# Side-chain edits to a minibinder against a Clostridiaceae PRD domain

An arginine stood out on this PRD domain-containing protein from Clostridiaceae, offering a positive charge beside a histidine at the edge of a largely hydrophobic site. A 75-residue minibinder lay across that site in the starting model. All structures and changes in binding described here were computed, and none was measured experimentally.

Target sequence: MEYLNLIKNNLKIDGNKLKDIEKDIEHVNSVLVKYNINFEDHFAISFWNHIISFIDRAKNNEFVDVLGEDMVSELSEDAIKIAIELFSDIFTRYGREQNLSEIYLVSIHIQVAKQNL

Starting binder: MSFIEKILEKLKKFMPDSLYELLKVLIEEDYDLISKLSGEEKEKAEEENFKEIFKAYAKVLGKSDEEIIEIIEEI

The two are predicted to dock like this:
Amino acid sequence: MEYLNLIKNNLKIDGNKLKDIEKDIEHVNSVLVKYNINFEDHFAISFWNHIISFIDRAKNNEFVDVLGEDMVSELSEDAIKIAIELFSDIFTRYGREQNLSEIYLVSIHIQVAKQNL
Amino acid sequence: MSFIEKILEKLKKFMPDSLYELLKVLIEEDYDLISKLSGEEKEKAEEENFKEIFKAYAKVLGKSDEEIIEIIEEI
């Protein structure tokens, strides 16, 4: 509810495009609620912009690939676990294999929120 | 040199290549949100919102307050 208004008011997304990805947006929100992940105003805008950009990349098979197979030890296992759950249904919906770079990118957002930074 | 170019140039000095490349993606996405602004509105967004987001990312990735301040002070 509040996240949809934030998206509409702060991100320049076409209403038809938003409707098209509504199920993906709802899933992401359900995972945030499940793990009690909360963002403050401009961090929320940054997060949802990233999510919308990720969904576009998934639809177009244009994932970020900056790490190859490397692990990033600075990221917490809990943030990575949540990130995997955020994106797993989206990977499946668009017929994509899991992409580690994309998981790590959203993990940074999750860890920021968890550490109240 | 542009605001974003200054940040990226300094960040490269303080991060391993893989972390730099992750942060570059996030930083460019966040800056794109404000790039359509102009004048004082853009300068405020750069100072108030973007820098706070950048500090949060850098801290998650293990940078000290001192390292973050050094990167930001030249911006």
């Amino acid at each position: 509810m509040e996240y949809l208004n934030l998206i509409k008011n702060n991100l320049k997304i076409d209403g038809n495009k938003l409707k098209d990805i509504e199920k993906d947006i709802e899933h992401v929100n359900s995972v945030l609620v499940k793990y009690n992940i909360n963002f403050e105003d401009h961090f929320a805008i940054s997060f949802w912009n990233h999510i919308i950009s990720f969904i576009d990349r998934a639809k177009n098979n244009e994932f970020v690939d900056v790490l190859g197979e490397d692990m990033v030890s600075e990221l917490s296992e809990d943030a990575i676990k949540i990130a995997i759950e955020l994106f797993s249904d989206i990977f499946t919906r668009y017929g994509r294999e899991q992409n580690l770079s994309e998981i790590y990118l959203v993990s940074i957002h999750i860890q920021v929120a968890k550490q109240n930074l | 040199m542009s605001f974003i170019e200054k940040i990226l140039e300094k960040l490269k000095k303080f991060m391993p290549d893989s972390l730099y490349e992750l942060l570059k993606v996030l930083i460019e996405e966040d800056y794109d949100l404000i790039s359509k602004l102009s004048g004082e509105e853009k300068e405020k967004a750069e100072e108030e919102n973007f820098k706070e987001i950048f500090k949060a990312y850098a801290k998650v990735l293990g940078k000290s307050d001192e390292e973050i301040i050094e990167i930001i002070e030249e911006i």

The binder's second helix ran along target V64, V66, L67 and L105 and reached the arginine, R57. Its third helix covered target H42, F43, V112 and L117, and both helices met target I108. Each trial applied an edit to the running best, initially the starting binder.

## A56V

Binder A56, in the third helix, sat against target F43, V112 and L117. With valine there, the design was predicted to bind worse. V56 kept those partners, but binder N49 and I53 lost target H42, and I53 also lost F43. The branched side chain probably propped the helix away from the surface.

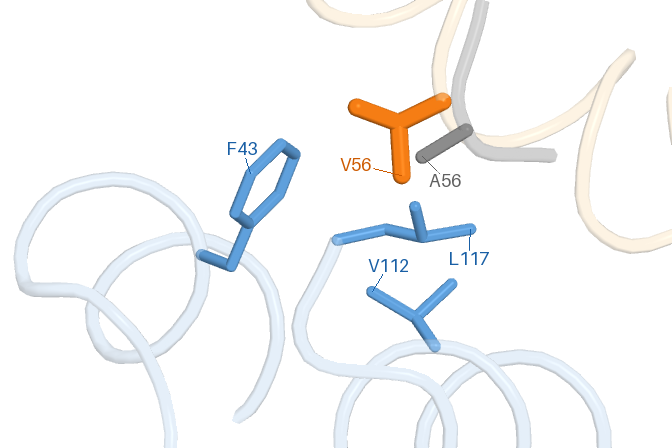
Binder A56V with target F43, V112 and L117, showing the old side chain in gray, the new one in orange and target residues in blue. Throughout, dashed lines are the polar contacts of just the one model drawn; the discussion ignores those that don't recur across predictions.

## L61I

At the end of the third helix, binder L61 rested on target L75 and I108. Predicted affinity fell with isoleucine. I61 held no steady contact, and binder A56 slipped off target V112 and L117. Leucine's shape apparently mattered as well as its hydrophobicity.

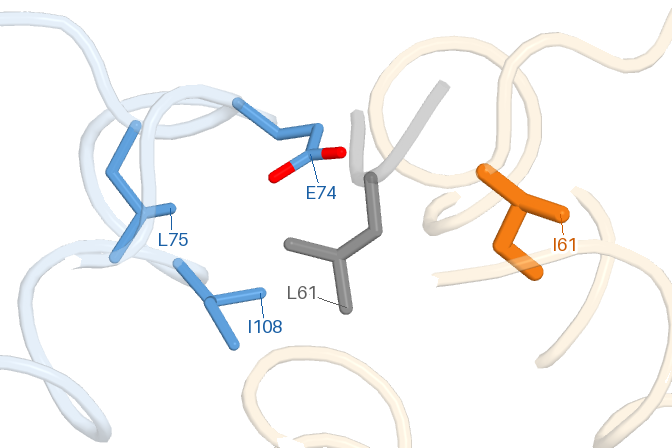
Binder L61I with target E74, L75 and I108.

## L61K

Lysine next replaced the same leucine, which touched target L75 and I108. Predicted binding was weaker. K61 only grazed target E74, suggesting that a flexible, charged side chain could not replace the hydrophobic packing.

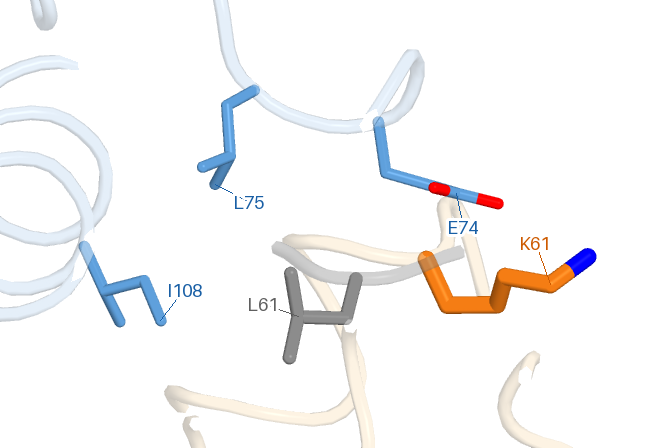
Binder L61K with target E74, L75 and I108.

## L26V

Binder L26, midway along the second helix, lay on target L105 and I108. Shortening it to valine was computed to be strongly unfavorable. V26 touched target L105 and H109 but missed I108, and binder Y57 lost its hydrogen bond to target S46. The shorter side chain likely left the center of the interface underfilled.

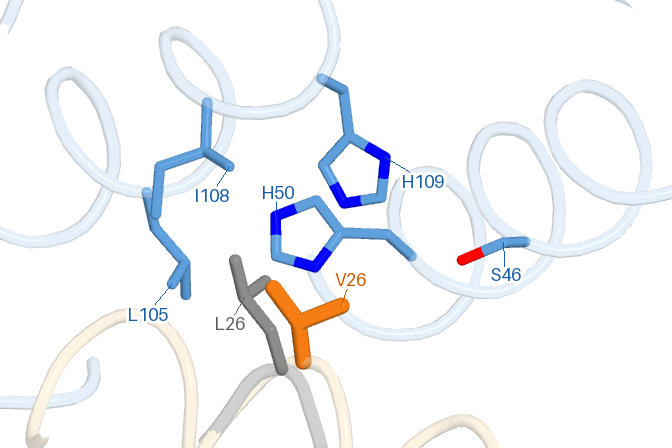
Binder L26V with target S46, H50, L105, I108 and H109.

## L22F

A turn earlier, binder L22 nestled among target L67, V72, Y104, L105 and I108. Phenylalanine left predicted affinity about the same, and was not kept. F22 retained target Y104 and L105 and exchanged the others for V66, M71 and S101. This patch, partly formed by a loop, seemed able to accommodate either hydrophobic shape.

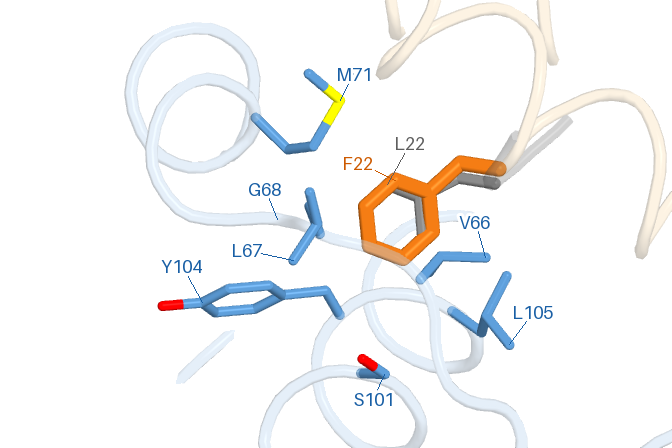
Binder L22F with target V66, L67, G68, M71, S101, Y104 and L105.

## L19I

Binder L19, early in the second helix, leaned on target V72 and E74. Isoleucine made little difference to predicted binding, and leucine stayed. I19 had no consistent target partner, so these contacts appeared to contribute little in this design.

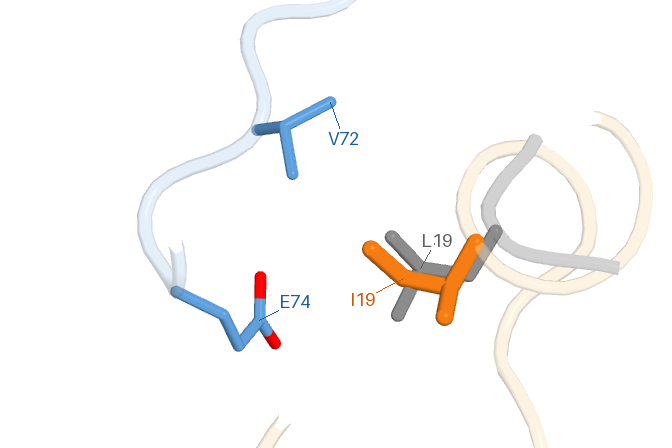
Binder L19I with target V72 and E74.

## S18K

Neighboring binder S18 only brushed target L67. The lysine variant was predicted to bind better and became the running best. K18 lay against target L67 and D70 and formed a salt bridge with D70. Lysine probably suited this loop because its long stem could cover a leucine while its amine reached polar groups.

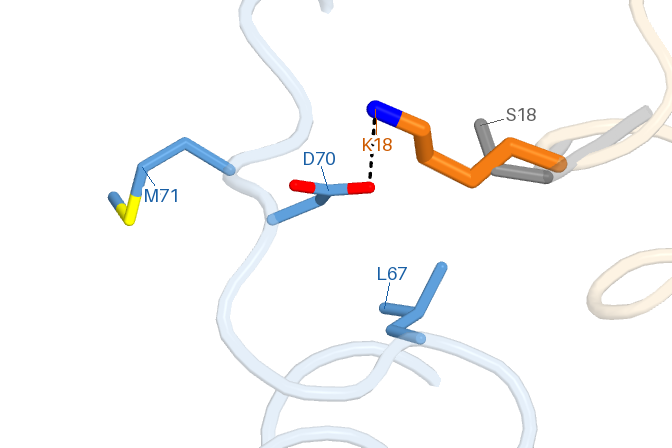
Binder S18K with target L67, D70 and M71.

## E29Y

Binder E29, in the second helix, formed a salt bridge with target R57, rested against and hydrogen-bonded to H50, and made a backbone hydrogen bond with target N49. Tyrosine made the design far less likely to bind, by the model. No reliable pose emerged, so new contacts could not be assigned. Losing the charge, adding a bulky ring, or both may have disrupted this polar cluster.

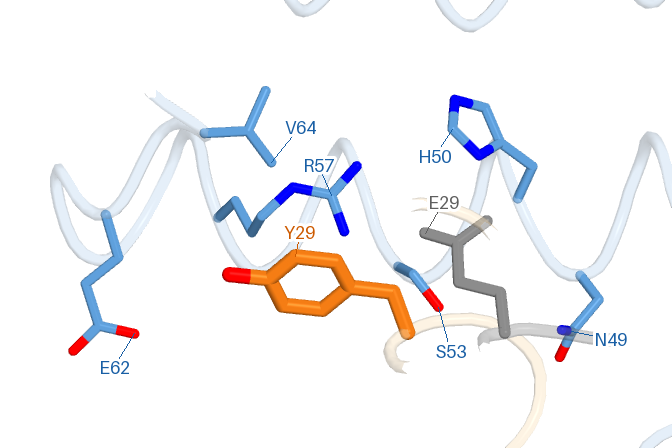
Binder E29Y with target N49, H50, S53, R57, E62 and V64.

## G62A

Binder G62, in the loop after the third helix, lightly touched target E74. Alanine was computed to be unfavorable. A62 found no lasting contact, while binder A56 and K59 both lost target L117. Glycine may have allowed a backbone turn that kept the helix end seated.

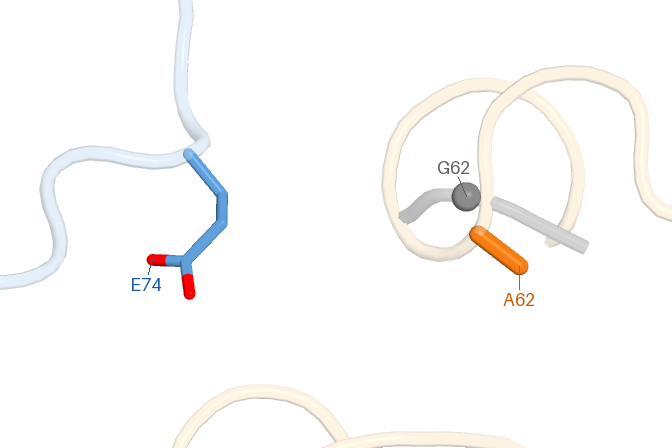
Binder G62A with target E74.

## L61H

In the running best, binder L61 contacted target I108. Predicted affinity fell sharply when it became histidine. H61 merely skimmed target E74, binder K59 lost target L117, and binder V60 lost target V112. Like the earlier replacements, the polar ring missed I108, which may have loosened this end of the helix.

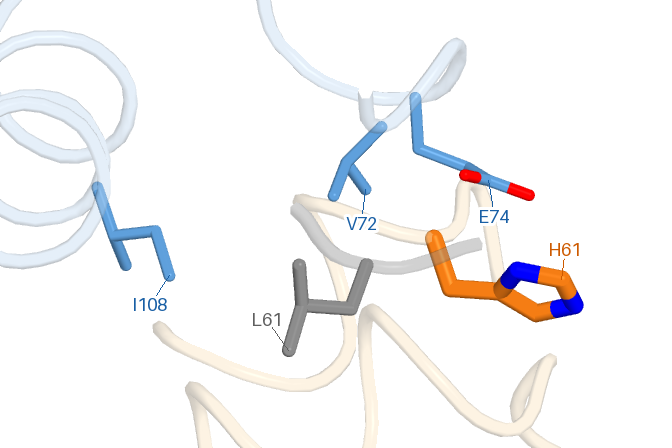
Binder L61H with target V72, E74 and I108.

## E21K

Binder E21, in the second helix, lay against target V66. Reversing its charge with lysine left predicted binding essentially unchanged, and the edit was not retained. K21 still touched V66, presumably through the hydrocarbon stem that both residues have. Binder K18 meanwhile traded its salt bridge with target D70 for a hydrogen bond to the backbone of target M71.

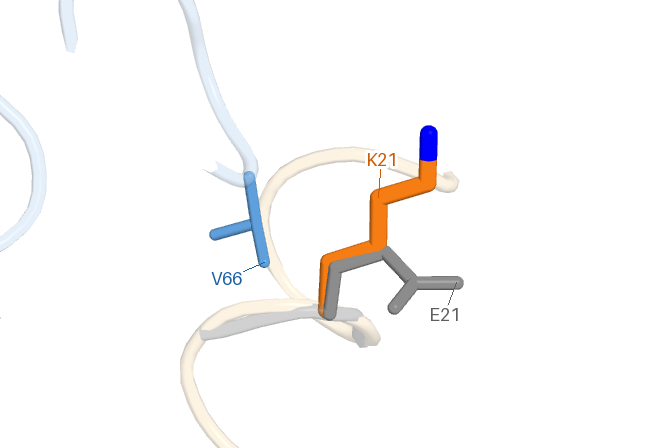
Binder E21K with target V66.

## N49Q

Binder N49, in the third helix, rested on target H42. With glutamine, predicted binding was stronger, and this design, still carrying K18, became the running best. Q49 kept the same partner, and binder L19 gained contact with target E74. The extra methylene may have let the amide sit more comfortably against H42, though the contacts did not clearly explain the gain.

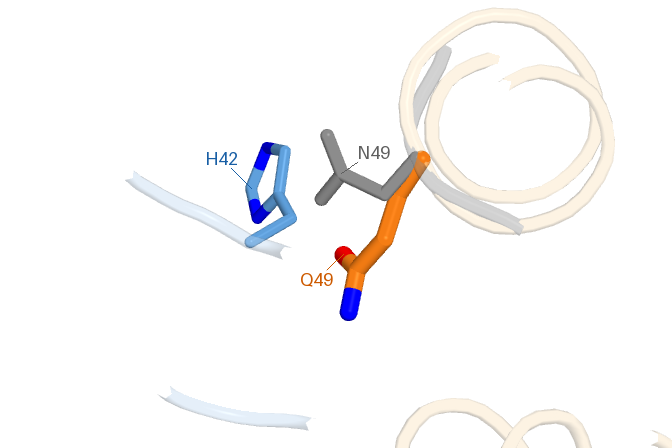
Binder N49Q with target H42.

## L19I with K18 and Q49 present

Binder L19 now leaned on target E74 and was again changed to isoleucine. The design was less likely to bind, by the model. I19 made only glancing contact with target V72 and E74. Isoleucine packed poorly in both trials, so its cost apparently depended on the surrounding design.

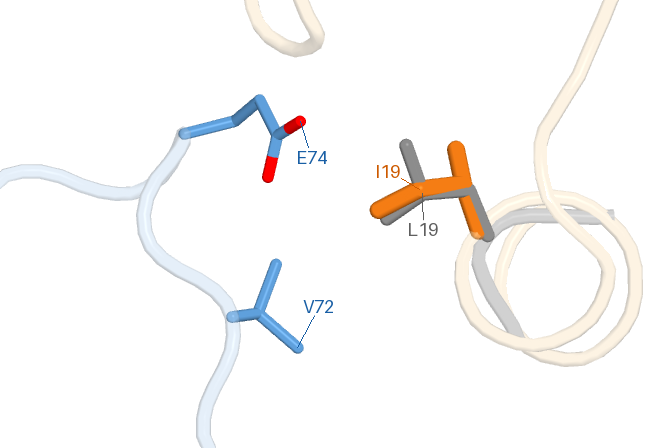
Binder L19I with target V72 and E74.

## K59R

Late in the third helix, binder K59 lay against target L117. Arginine, despite preserving the charge, was predicted to bind much worse. R59 left L117 and scarcely reached target Q115, while binder L61 lost target I108. The broad guanidinium group may have shifted the helix end, although these changes only partly explained so large a drop.

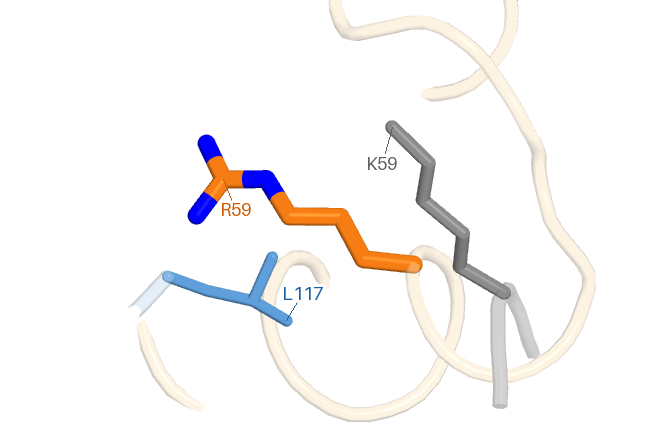
Binder K59R with target L117.

## A45M

Binder A45, in the third helix, had no steady target partner. Methionine lowered predicted affinity. M45 only brushed target H42, so the added bulk brought little packing. Binder L22 also lost target V66, but it had done so harmlessly with E21K, leaving the decline unexplained.

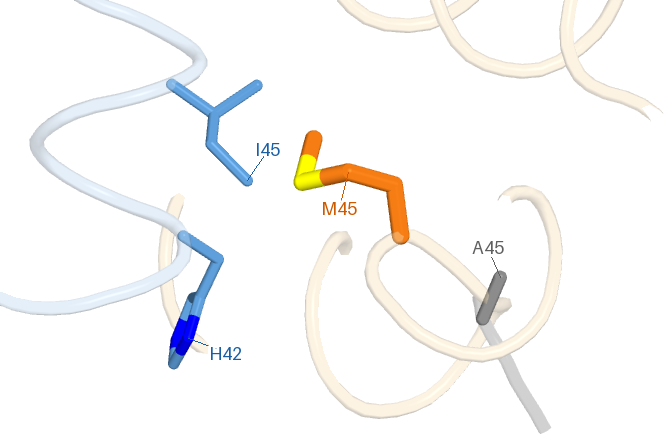
Binder A45M with target H42 and I45, with the old binder laid onto the new pose.

## L61K with K18 and Q49 present

Binder L61, still against target I108, was again replaced by lysine. Predicted binding was much weaker. K61 formed a salt bridge with target E74, but gave up I108, and binder Y57 lost its hydrogen bond to target S46. An exposed ion pair evidently could not compensate for the hydrophobic contact that every replacement here had lost.

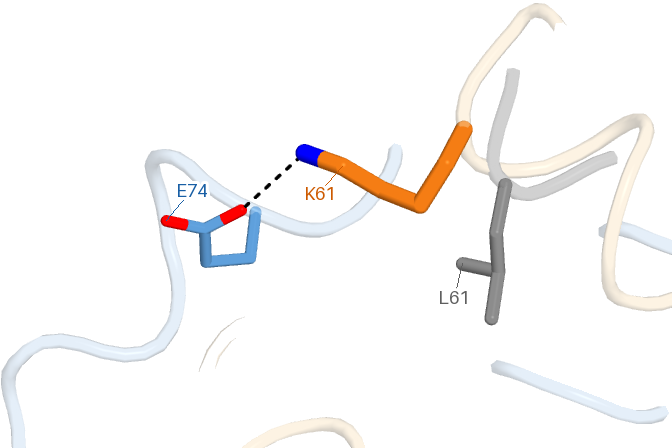
Binder L61K with target E74, with the old binder laid onto the new pose.

## The resulting design

The best design overall carried S18K and N49Q. It was predicted to bind better than the starting binder, with a confidently modelled interface. Its K18 touched target L67 and hydrogen-bonded to the backbone of target M71, so the salt bridge with D70 was not a constant feature.

Final binder: MSFIEKILEKLKKFMPDKLYELLKVLIEEDYDLISKLSGEEKEKAEEEQFKEIFKAYAKVLGKSDEEIIEIIEEI

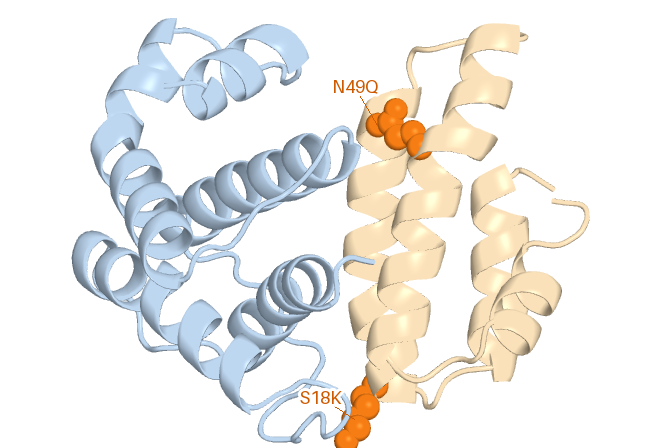
The whole final complex, with the target in pale blue, the binder in pale orange and side chains that differ from the start as orange spheres.

## What this target wants from a binder

The predictions favored a hydrophobic center, with leucine at binder positions 26 and 61 reaching target I108, and an acidic binder E29 facing target H50 and R57. Binder D30 and Y57 hydrogen-bonded to target S46, and binder V25, L33, I53 and V60 added packing, but none of these was edited.

Around that center, the predictions favored binder K18 at the target loop, Q49 on target H42, a small A56 against target F43 and V112, K59 on target L117, and G62 after the helix. Binder position 22 accepted leucine or phenylalanine, and position 21 accepted either charge.

The model disfavored swapping in side chains that branch next to the backbone at binder positions 26 and 56, and less consistently at 19. It also weighed against tyrosine at 29, methionine at 45, arginine at 59, and giving up the leucine at 61, even for a salt bridge.